Side-chain replacements in a nanobody against a DUF47 family protein

The target was a DUF47 family protein from a Chlorobiaceae bacterium.

Target sequence: MRANDLIKTIGNVIVEVDVIRSSLGRNTSDRVHLDNVRDELDTCQRKIVRSFIDENTEDFKKHAAALKEVDKELCRTIDDMKKLTETLANLDRFVSAVGKIVALIV

Starting nanobody, numbered sequentially along the chain: EVQLVESGGGLVQPGGSLRLSCAASGGTLSSRMVGWFRQAPGKEREFVAAIRPSSGNTAYADSVKGRFTISADNSKNTAYLQMNSLKPEDTAVYYCAKFVGFTDTDWGQGTLVTVSS

Co-folded model of the target and the binder:
């Protein structure tokens, strides 16, 4: 996964989160969780867009591989609203993995 | 592998309306999210609207909320973008997109919308 692919992936996850949260009441715990996820991802995406990340480092390759694994798990659950609790957990893992890549910004 | 074909673009005056269509072949739209993106000259491609056809849930960019409506007709394997109260800043090539995974998106060829007096 390249940094440009990461920007696109974050954008697509934000769209998925927006679709899910639009169906939930604004003061529910799940909606608040999704709003926080959305805000954090938007912040991370803006940082990556405005920056440089060295894609050839072992740290980047490690964190990009970890993100790809989380992405598979998130993709498996996000289409099924009966699995919302699992999707929220996977979204938390996705945010964490993105944050580790953002930490590599030079 | 899904092929997406946009249609319905054209020249329209400010305040006017257009309806864009996105017909899919080689696969179904209803299995994943479908959306519309746009790219104005000299700008990056930006999100406009998305729908999950199985649930009907939608999301919109802030710049188009209240003016644009995305919908899907699963029996016709087609998504639509109804664009009302069009403004010059809506001028762009509009692309239909099917989300395959989070890193992969199937794109249409685009349809030009020009909002100009």
């Amino acid at each position: 996964m390249r940094a440009n692919d990461l920007i696109k992936t974050i954008g697509n996850v934000i769209v998925e989160v927006d679709v899910i949260r639009s169906s939930l009441g604004r003061n529910t715990s799940d909606r608040v969780h999704l709003d926080n996820v959305r805000d954090e991802l938007d912040t991370c995406q803006r940082k990556i867009v405005r920056s440089f990340i060295d894609e050839n480092t072992e740290d980047f390759k490690k964190h990009a591989a970890a993100l790809k694994e989380v992405d598979k798990e998130l993709c498996r659950t996000i289409d099924d609203m009966k699995k919302l609790t699992e999707t929220l957990a996977n979204l938390d893992r996705f945010v964490s993995a993105v944050g580790k890549i953002v930490a590599l910004i030079v | 592998e899904v092929q997406l074909v946009e249609s319905g673009g054209g020249l329209v005056q400010p305040g006017g309306s257009l309806r864009l269509s996105c017909a899919a072949s080689g696969g179904t739209l209803s299995s994943r999210m479908v959306g519309w993106f746009r790219q104005a000259p000299g700008k990056e491609r930006e999100f406009v609207a998305a729908i999950r056809p199985s649930s009907g849930n939608t999301a919109y960019a802030d710049s188009v909320k209240g003016r644009f409506t995305i919908s899907a007709d699963n029996s016709k394997n087609t998504a639509y973008l109804q664009m009302n109260s069009l403004k010059p800043e809506d001028t762009a090539v509009y692309y239909c997109a099917k989300f395959v995974g989070f890193t992969d998106t199937d794109w249409g060829q685009g349809t030009l919308v020009t909002v100009s007096s």

All structures and outcomes were computed, and none was confirmed by experiment.

Introducing Arg52 to Asn in CDR2 and Thr103 to Asn in CDR3 lowered the nanobody's predicted affinity. In the starting design, which remained the parent, Arg52 formed salt bridges with the target's Glu16 and Asp79, and Thr103 rested on its Thr9. The mutant could not be placed reliably. Removing a positive charge beside these acids may have hurt, but neither replacement was tested alone.

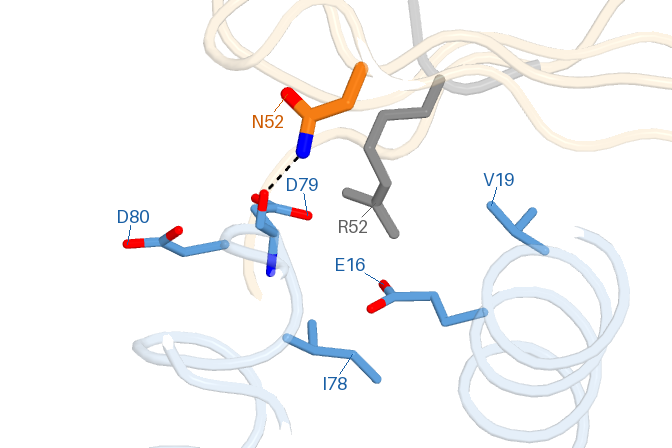
Arg52 to Asn near the target's Glu16, Val19 and Asp79, with the old side chain gray, the new one orange and target residues blue. Each close-up shows one of several predicted models, with close polar atoms joined by dashes; the description keeps to bonds found in a majority of the models.

The Met33 to Leu mutant, altered in CDR1, was compared with the parent, and its computed binding was better. Both side chains lay against Val15, Glu16 and Val19 on a target helix, so the contacts alone did not explain the gain. Leucine, branched and less flexible, may have fitted the valines more snugly. This mutant became the parent.

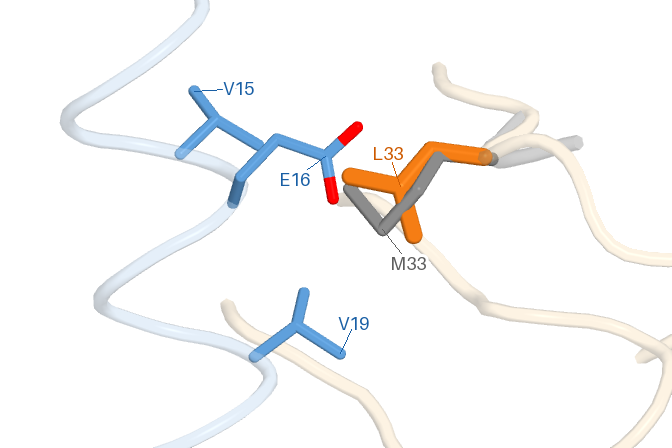
Met33 to Leu with the target's Val15, Glu16 and Val19.

The mutant combining Thr58 to Asn in CDR2 with Phe102 to Asn in CDR3 was predicted to bind far better and became the new parent. Position 58 kept its backbone hydrogen bond to the target's Ser22. Phe102 had spread across the target's Val13, Glu16, Asp71, Leu74, Cys75 and Ile78. Asn102 covered less, but kept the backbone bond to the target's Asn12 and bonded to Asp71 through both backbone and side chain. The binder's Ser31 and Thr105 also gained hydrogen bonds, to Asp79 and Asn12 respectively. A small amide plausibly suited these polar partners better than a ring, although the two replacements were never separated.

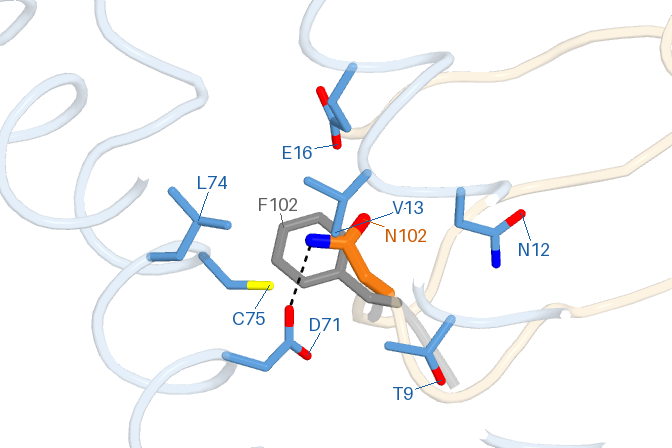
Phe102 to Asn among the target's Asn12, Val13, Asp71, Leu74 and Cys75.

Leu33 to Phe merited attention because it severely impaired predicted binding. Leucine's seat on the target's Val15, Glu16 and Val19 gave way to an uncertain binding arrangement. The site probably lacked room for a rigid ring, and Leu33 stayed.

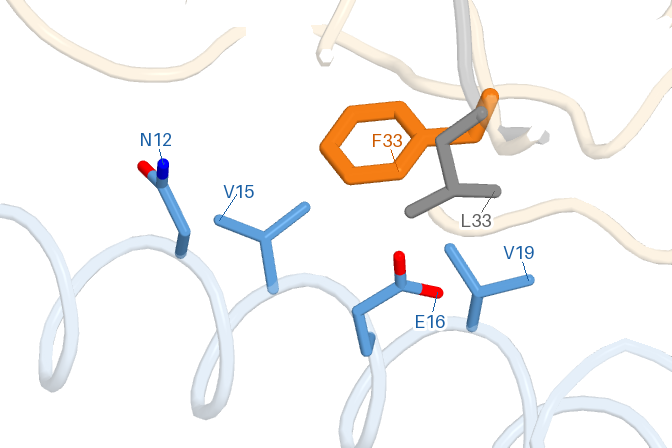
Leu33 to Phe with the target's Val15, Glu16 and Val19.

Swapping in Asn58 to Phe and Asn102 to Tyr left a much weaker predicted binder. Phe58 preserved the backbone bond to the target's Ser22. Tyr102 leaned on the target's Asp71 and Cys75 without asparagine's hydrogen bonds, and the binder's Ser31 lost its hold on Asp79. The disrupted polar network seemed the likelier cause.

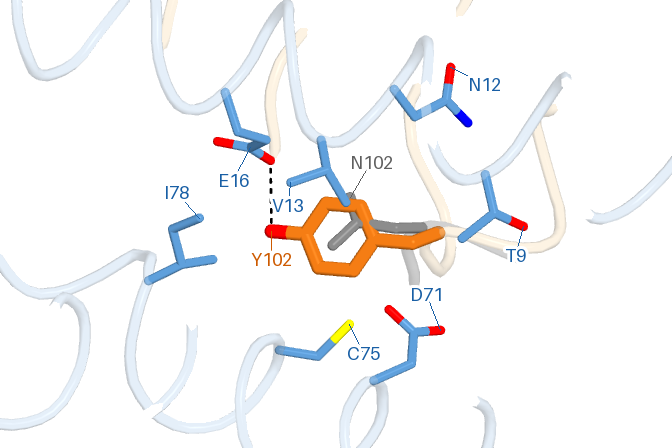
Asn102 to Tyr near the target's Asn12, Asp71 and Cys75.

Introducing Asn58 to Asp together with Phe99 to Met in CDR3 sharply reduced predicted affinity. The bond to the target's Ser22 again survived. Phe99 had covered the target's Asn12, Val15 and Glu16, whereas methionine missed Glu16, and the binder's Asn102 no longer packed against Asn12. Either the missing ring or the added negative charge near an acidic surface could have been responsible.

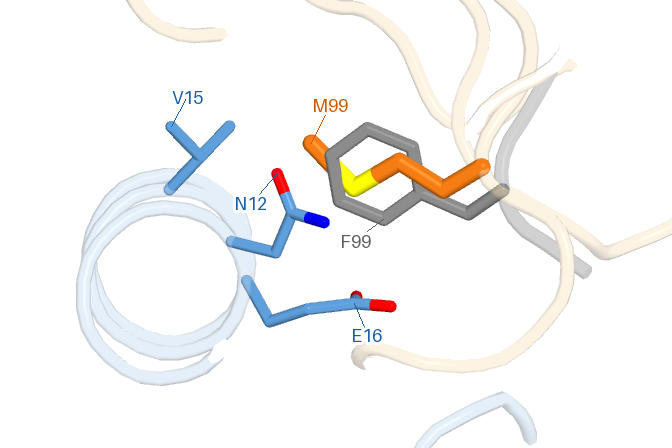
Phe99 to Met with the target's Asn12, Val15 and Glu16.

When the mutant bearing Phe99 to His and Asn102 to Leu was weighed against the parent, its computed binding was far worse. His99 kept the ring's contacts and added a hydrogen bond to the target's Glu16. Leu102 reached the target's Leu74 and Cys75 but could not replace the bonds to Asp71, and the binder's Ser31 released Asp79. Broader nonpolar contact at 102 apparently did not repay those losses, though histidine may have contributed.

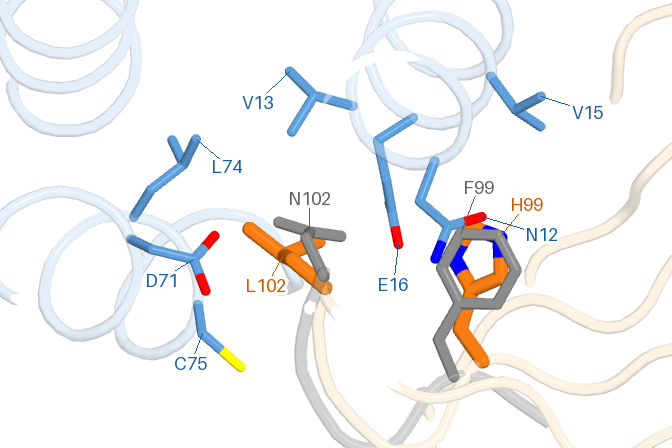
Asn102 to Leu and Phe99 to His near the target's Asn12, Glu16, Asp71 and Leu74.

The mutant with Arg32 to Gln in CDR1 and Gly101 to Arg in CDR3 was predicted to bind far worse and was dropped. In the parent, Arg32 touched the target's Cys75 and paired with Asp79, while Gly101 only grazed Asp71 and Cys75. No dependable complex emerged. A long side chain may have crowded the space at 101, but its effect could not be separated from that of losing Arg32.

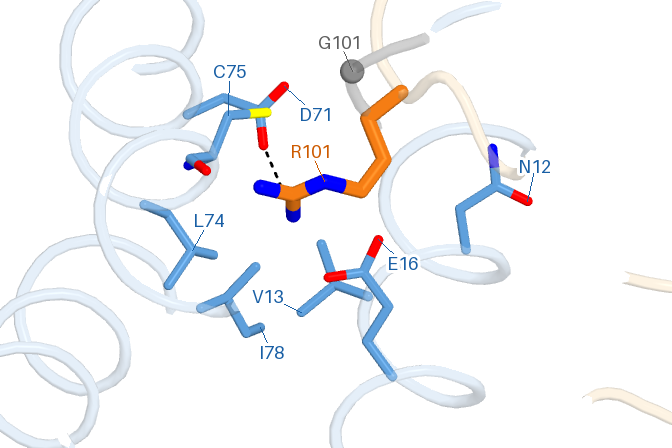
Gly101 to Arg near the target's Asp71, Leu74 and Cys75.

The CDR1 pair Ser31 to Tyr and Leu33 to Glu deserved notice for greatly impairing predicted binding. The mutant's position on the target was unresolved. Tyrosine removed the small hydroxyl side chain that had bonded to the target's Asp79, and glutamate would have put a charge against its valines and beside Glu16. Either might have been costly.

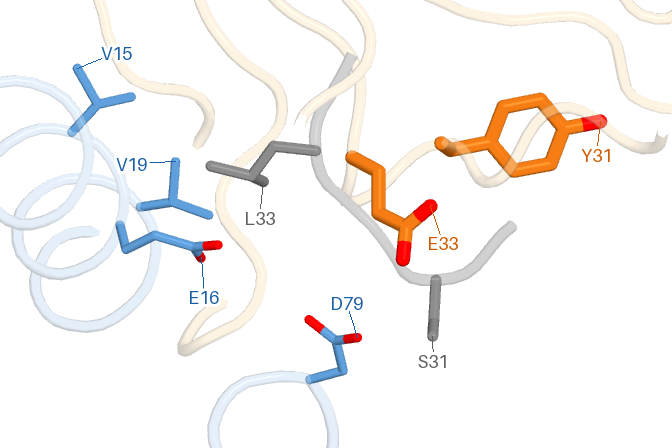
Leu33 to Glu and Ser31 to Tyr, overlaid on the parent's pose, with the target's Val15, Glu16, Val19 and Asp79.

Swapping in Arg32 to Met alone left the nanobody a far weaker binder in the prediction. Methionine found no stable partner in place of the target's Cys75 and Asp79. The binder's Arg52 also lost its salt bridge to Asp79, and Leu33 slipped off Val15, although the binder's Asn57 gained contact with Val19. The damage appeared to extend beyond the missing charge to the seating of neighbouring residues.

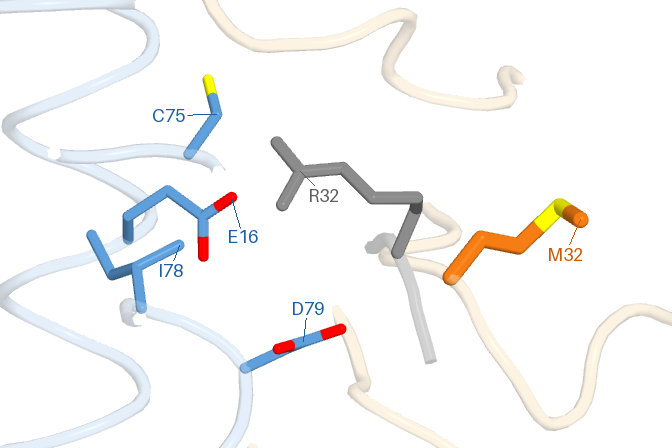
Arg32 to Met near the target's Glu16, Cys75 and Asp79.

Introducing Thr103 to Leu greatly lowered predicted affinity. Threonine had touched the target's Thr9 and Asp71. Leucine added contacts with Val13 and Cys75 and a backbone bond to Asn12, but the binder's Asn102 lost its own contacts with Asn12 and Val13. The larger side chain seemed to gain ground by displacing its neighbour.

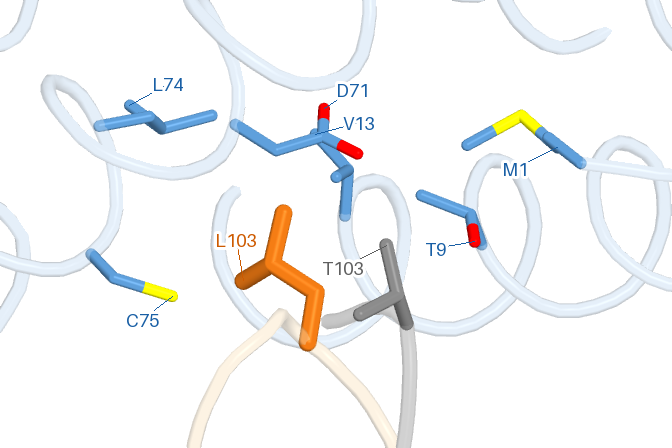
Thr103 to Leu among the target's Thr9, Val13, Asp71 and Cys75.

The mutant carrying Ser31 to Asn and Phe99 to Asn was set against the parent, and its computed binding was much poorer. It had no trustworthy placement. Asparagine probably could not cover the target's Asn12, Val15 and Glu16 as the ring had, and it may also have fitted less well than serine beside Asp79.

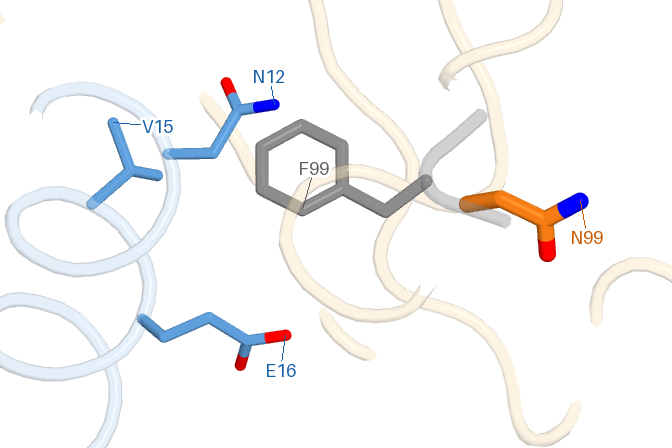
Phe99 to Asn, overlaid on the parent's pose, with the target's Asn12, Val15 and Glu16.

The Leu33 to Pro mutant bound far worse in the prediction and was set aside. Proline touched the target's Glu16 but neither valine, and the binder's Arg32 and Arg52 both lost their salt bridges to Asp79. Its short ring probably left the patch uncovered, and its constrained backbone may have distorted the loop.

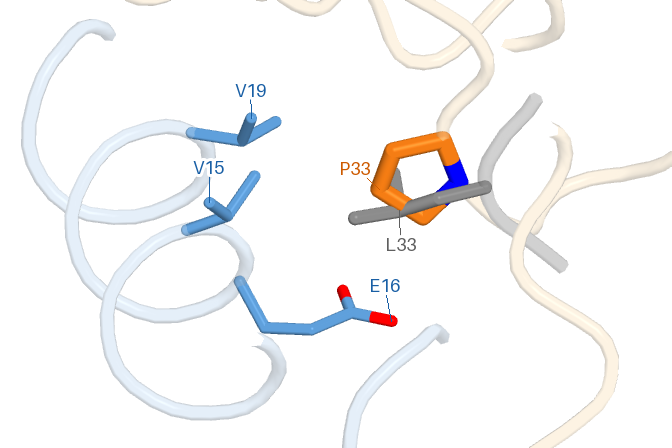
Leu33 to Pro with the target's Val15, Glu16 and Val19.

Ser31 to Phe was instructive in that it weakened predicted binding. The ring could not reproduce serine's hydrogen bond and only brushed the target's Asp79. The binder's Asn102 gained contact with Glu16, while Thr103 left Thr9. A small hydrogen-bond donor appeared to serve better beside the carboxylate.

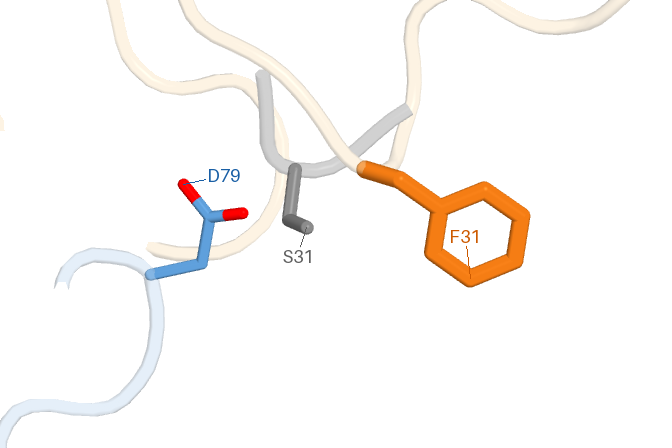
Ser31 to Phe beside the target's Asp79.

Swapping in Arg32 to Asn and Phe99 to Tyr left a binder predicted to be about as good as the parent, which was retained. Asn32 had no lasting target contact, and the binder's Arg52 lost its bridge to Asp79. Tyr99, however, kept the ring's packing and hydrogen-bonded to both the backbone and side chain of the target's Asn12. These bonds may have offset the losses, but tyrosine was not tested alone.

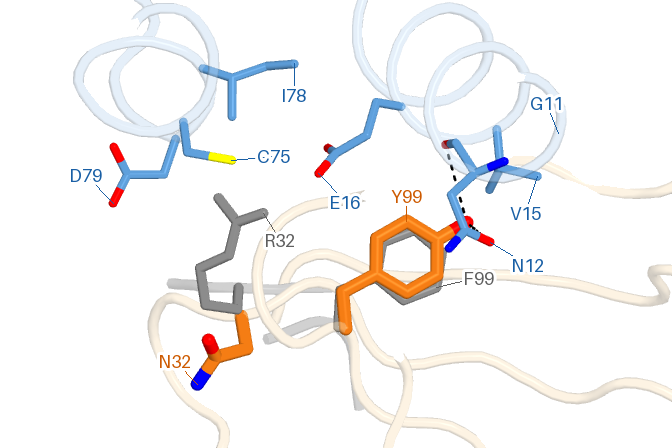
Phe99 to Tyr and Arg32 to Asn near the target's Asn12, Val15, Glu16 and Asp79.

Introducing Ser31 to Asp and Thr103 to Tyr caused a large fall in predicted affinity. Asp31 scarcely met the target's Asp79, as might be expected of like charges. Tyr103 left the target's Thr9 and Asp71 for Met1. Repulsion and excess bulk may both have played a part.

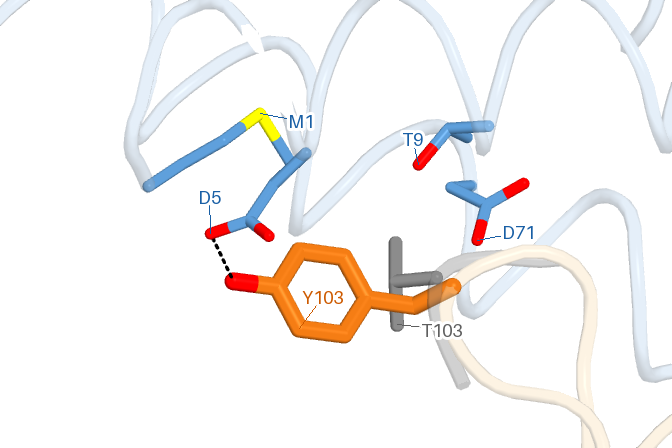
Thr103 to Tyr near the target's Met1, Thr9 and Asp71.

The best design therefore carried Met33 to Leu, Thr58 to Asn and Phe102 to Asn. It formed a confidently modelled interface and was predicted to bind far better than the starting nanobody.

Final sequence: EVQLVESGGGLVQPGGSLRLSCAASGGTLSSRLVGWFRQAPGKEREFVAAIRPSSGNNAYADSVKGRFTISADNSKNTAYLQMNSLKPEDTAVYYCAKFVGNTDTDWGQGTLVTVSS

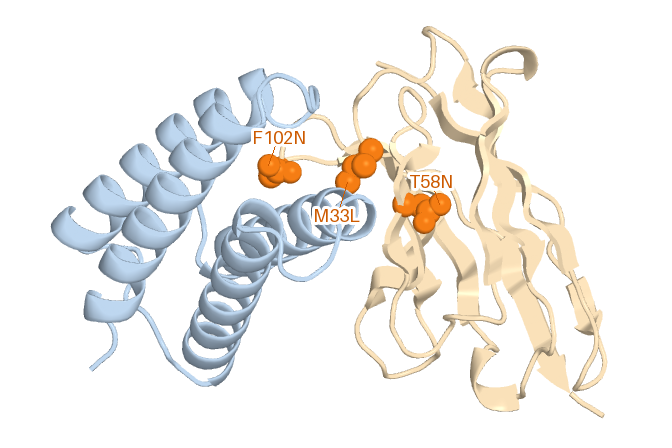
The final complex, with the target pale blue, the binder pale orange and side chains differing from the start as orange spheres.

The predictions favored a binder that covered the target's Val15 and Val19 with moderately sized nonpolar groups and offered polar partners to the surrounding acids. Leucine served best at binder position 33, accompanied by Phe47 and Ala59. An aromatic ring, phenylalanine or perhaps tyrosine, suited 99. Asparagine at 102 engaged the target's Asn12 and Asp71, with compact Thr103 beside it, while position 58 bonded to Ser22 through its backbone whichever side chain it bore.

Around the target's Asp79, the predictions favored Ser31, Arg32 and Arg52, although Arg32 could be spared in the mutant with Asn32 and Tyr99. They disfavored phenylalanine or proline at 33, methionine at 32, and bulk at 31 or 103. On evidence from paired replacements only, they also argued against large side chains at 101 and 102 and added negative charge facing this acidic surface.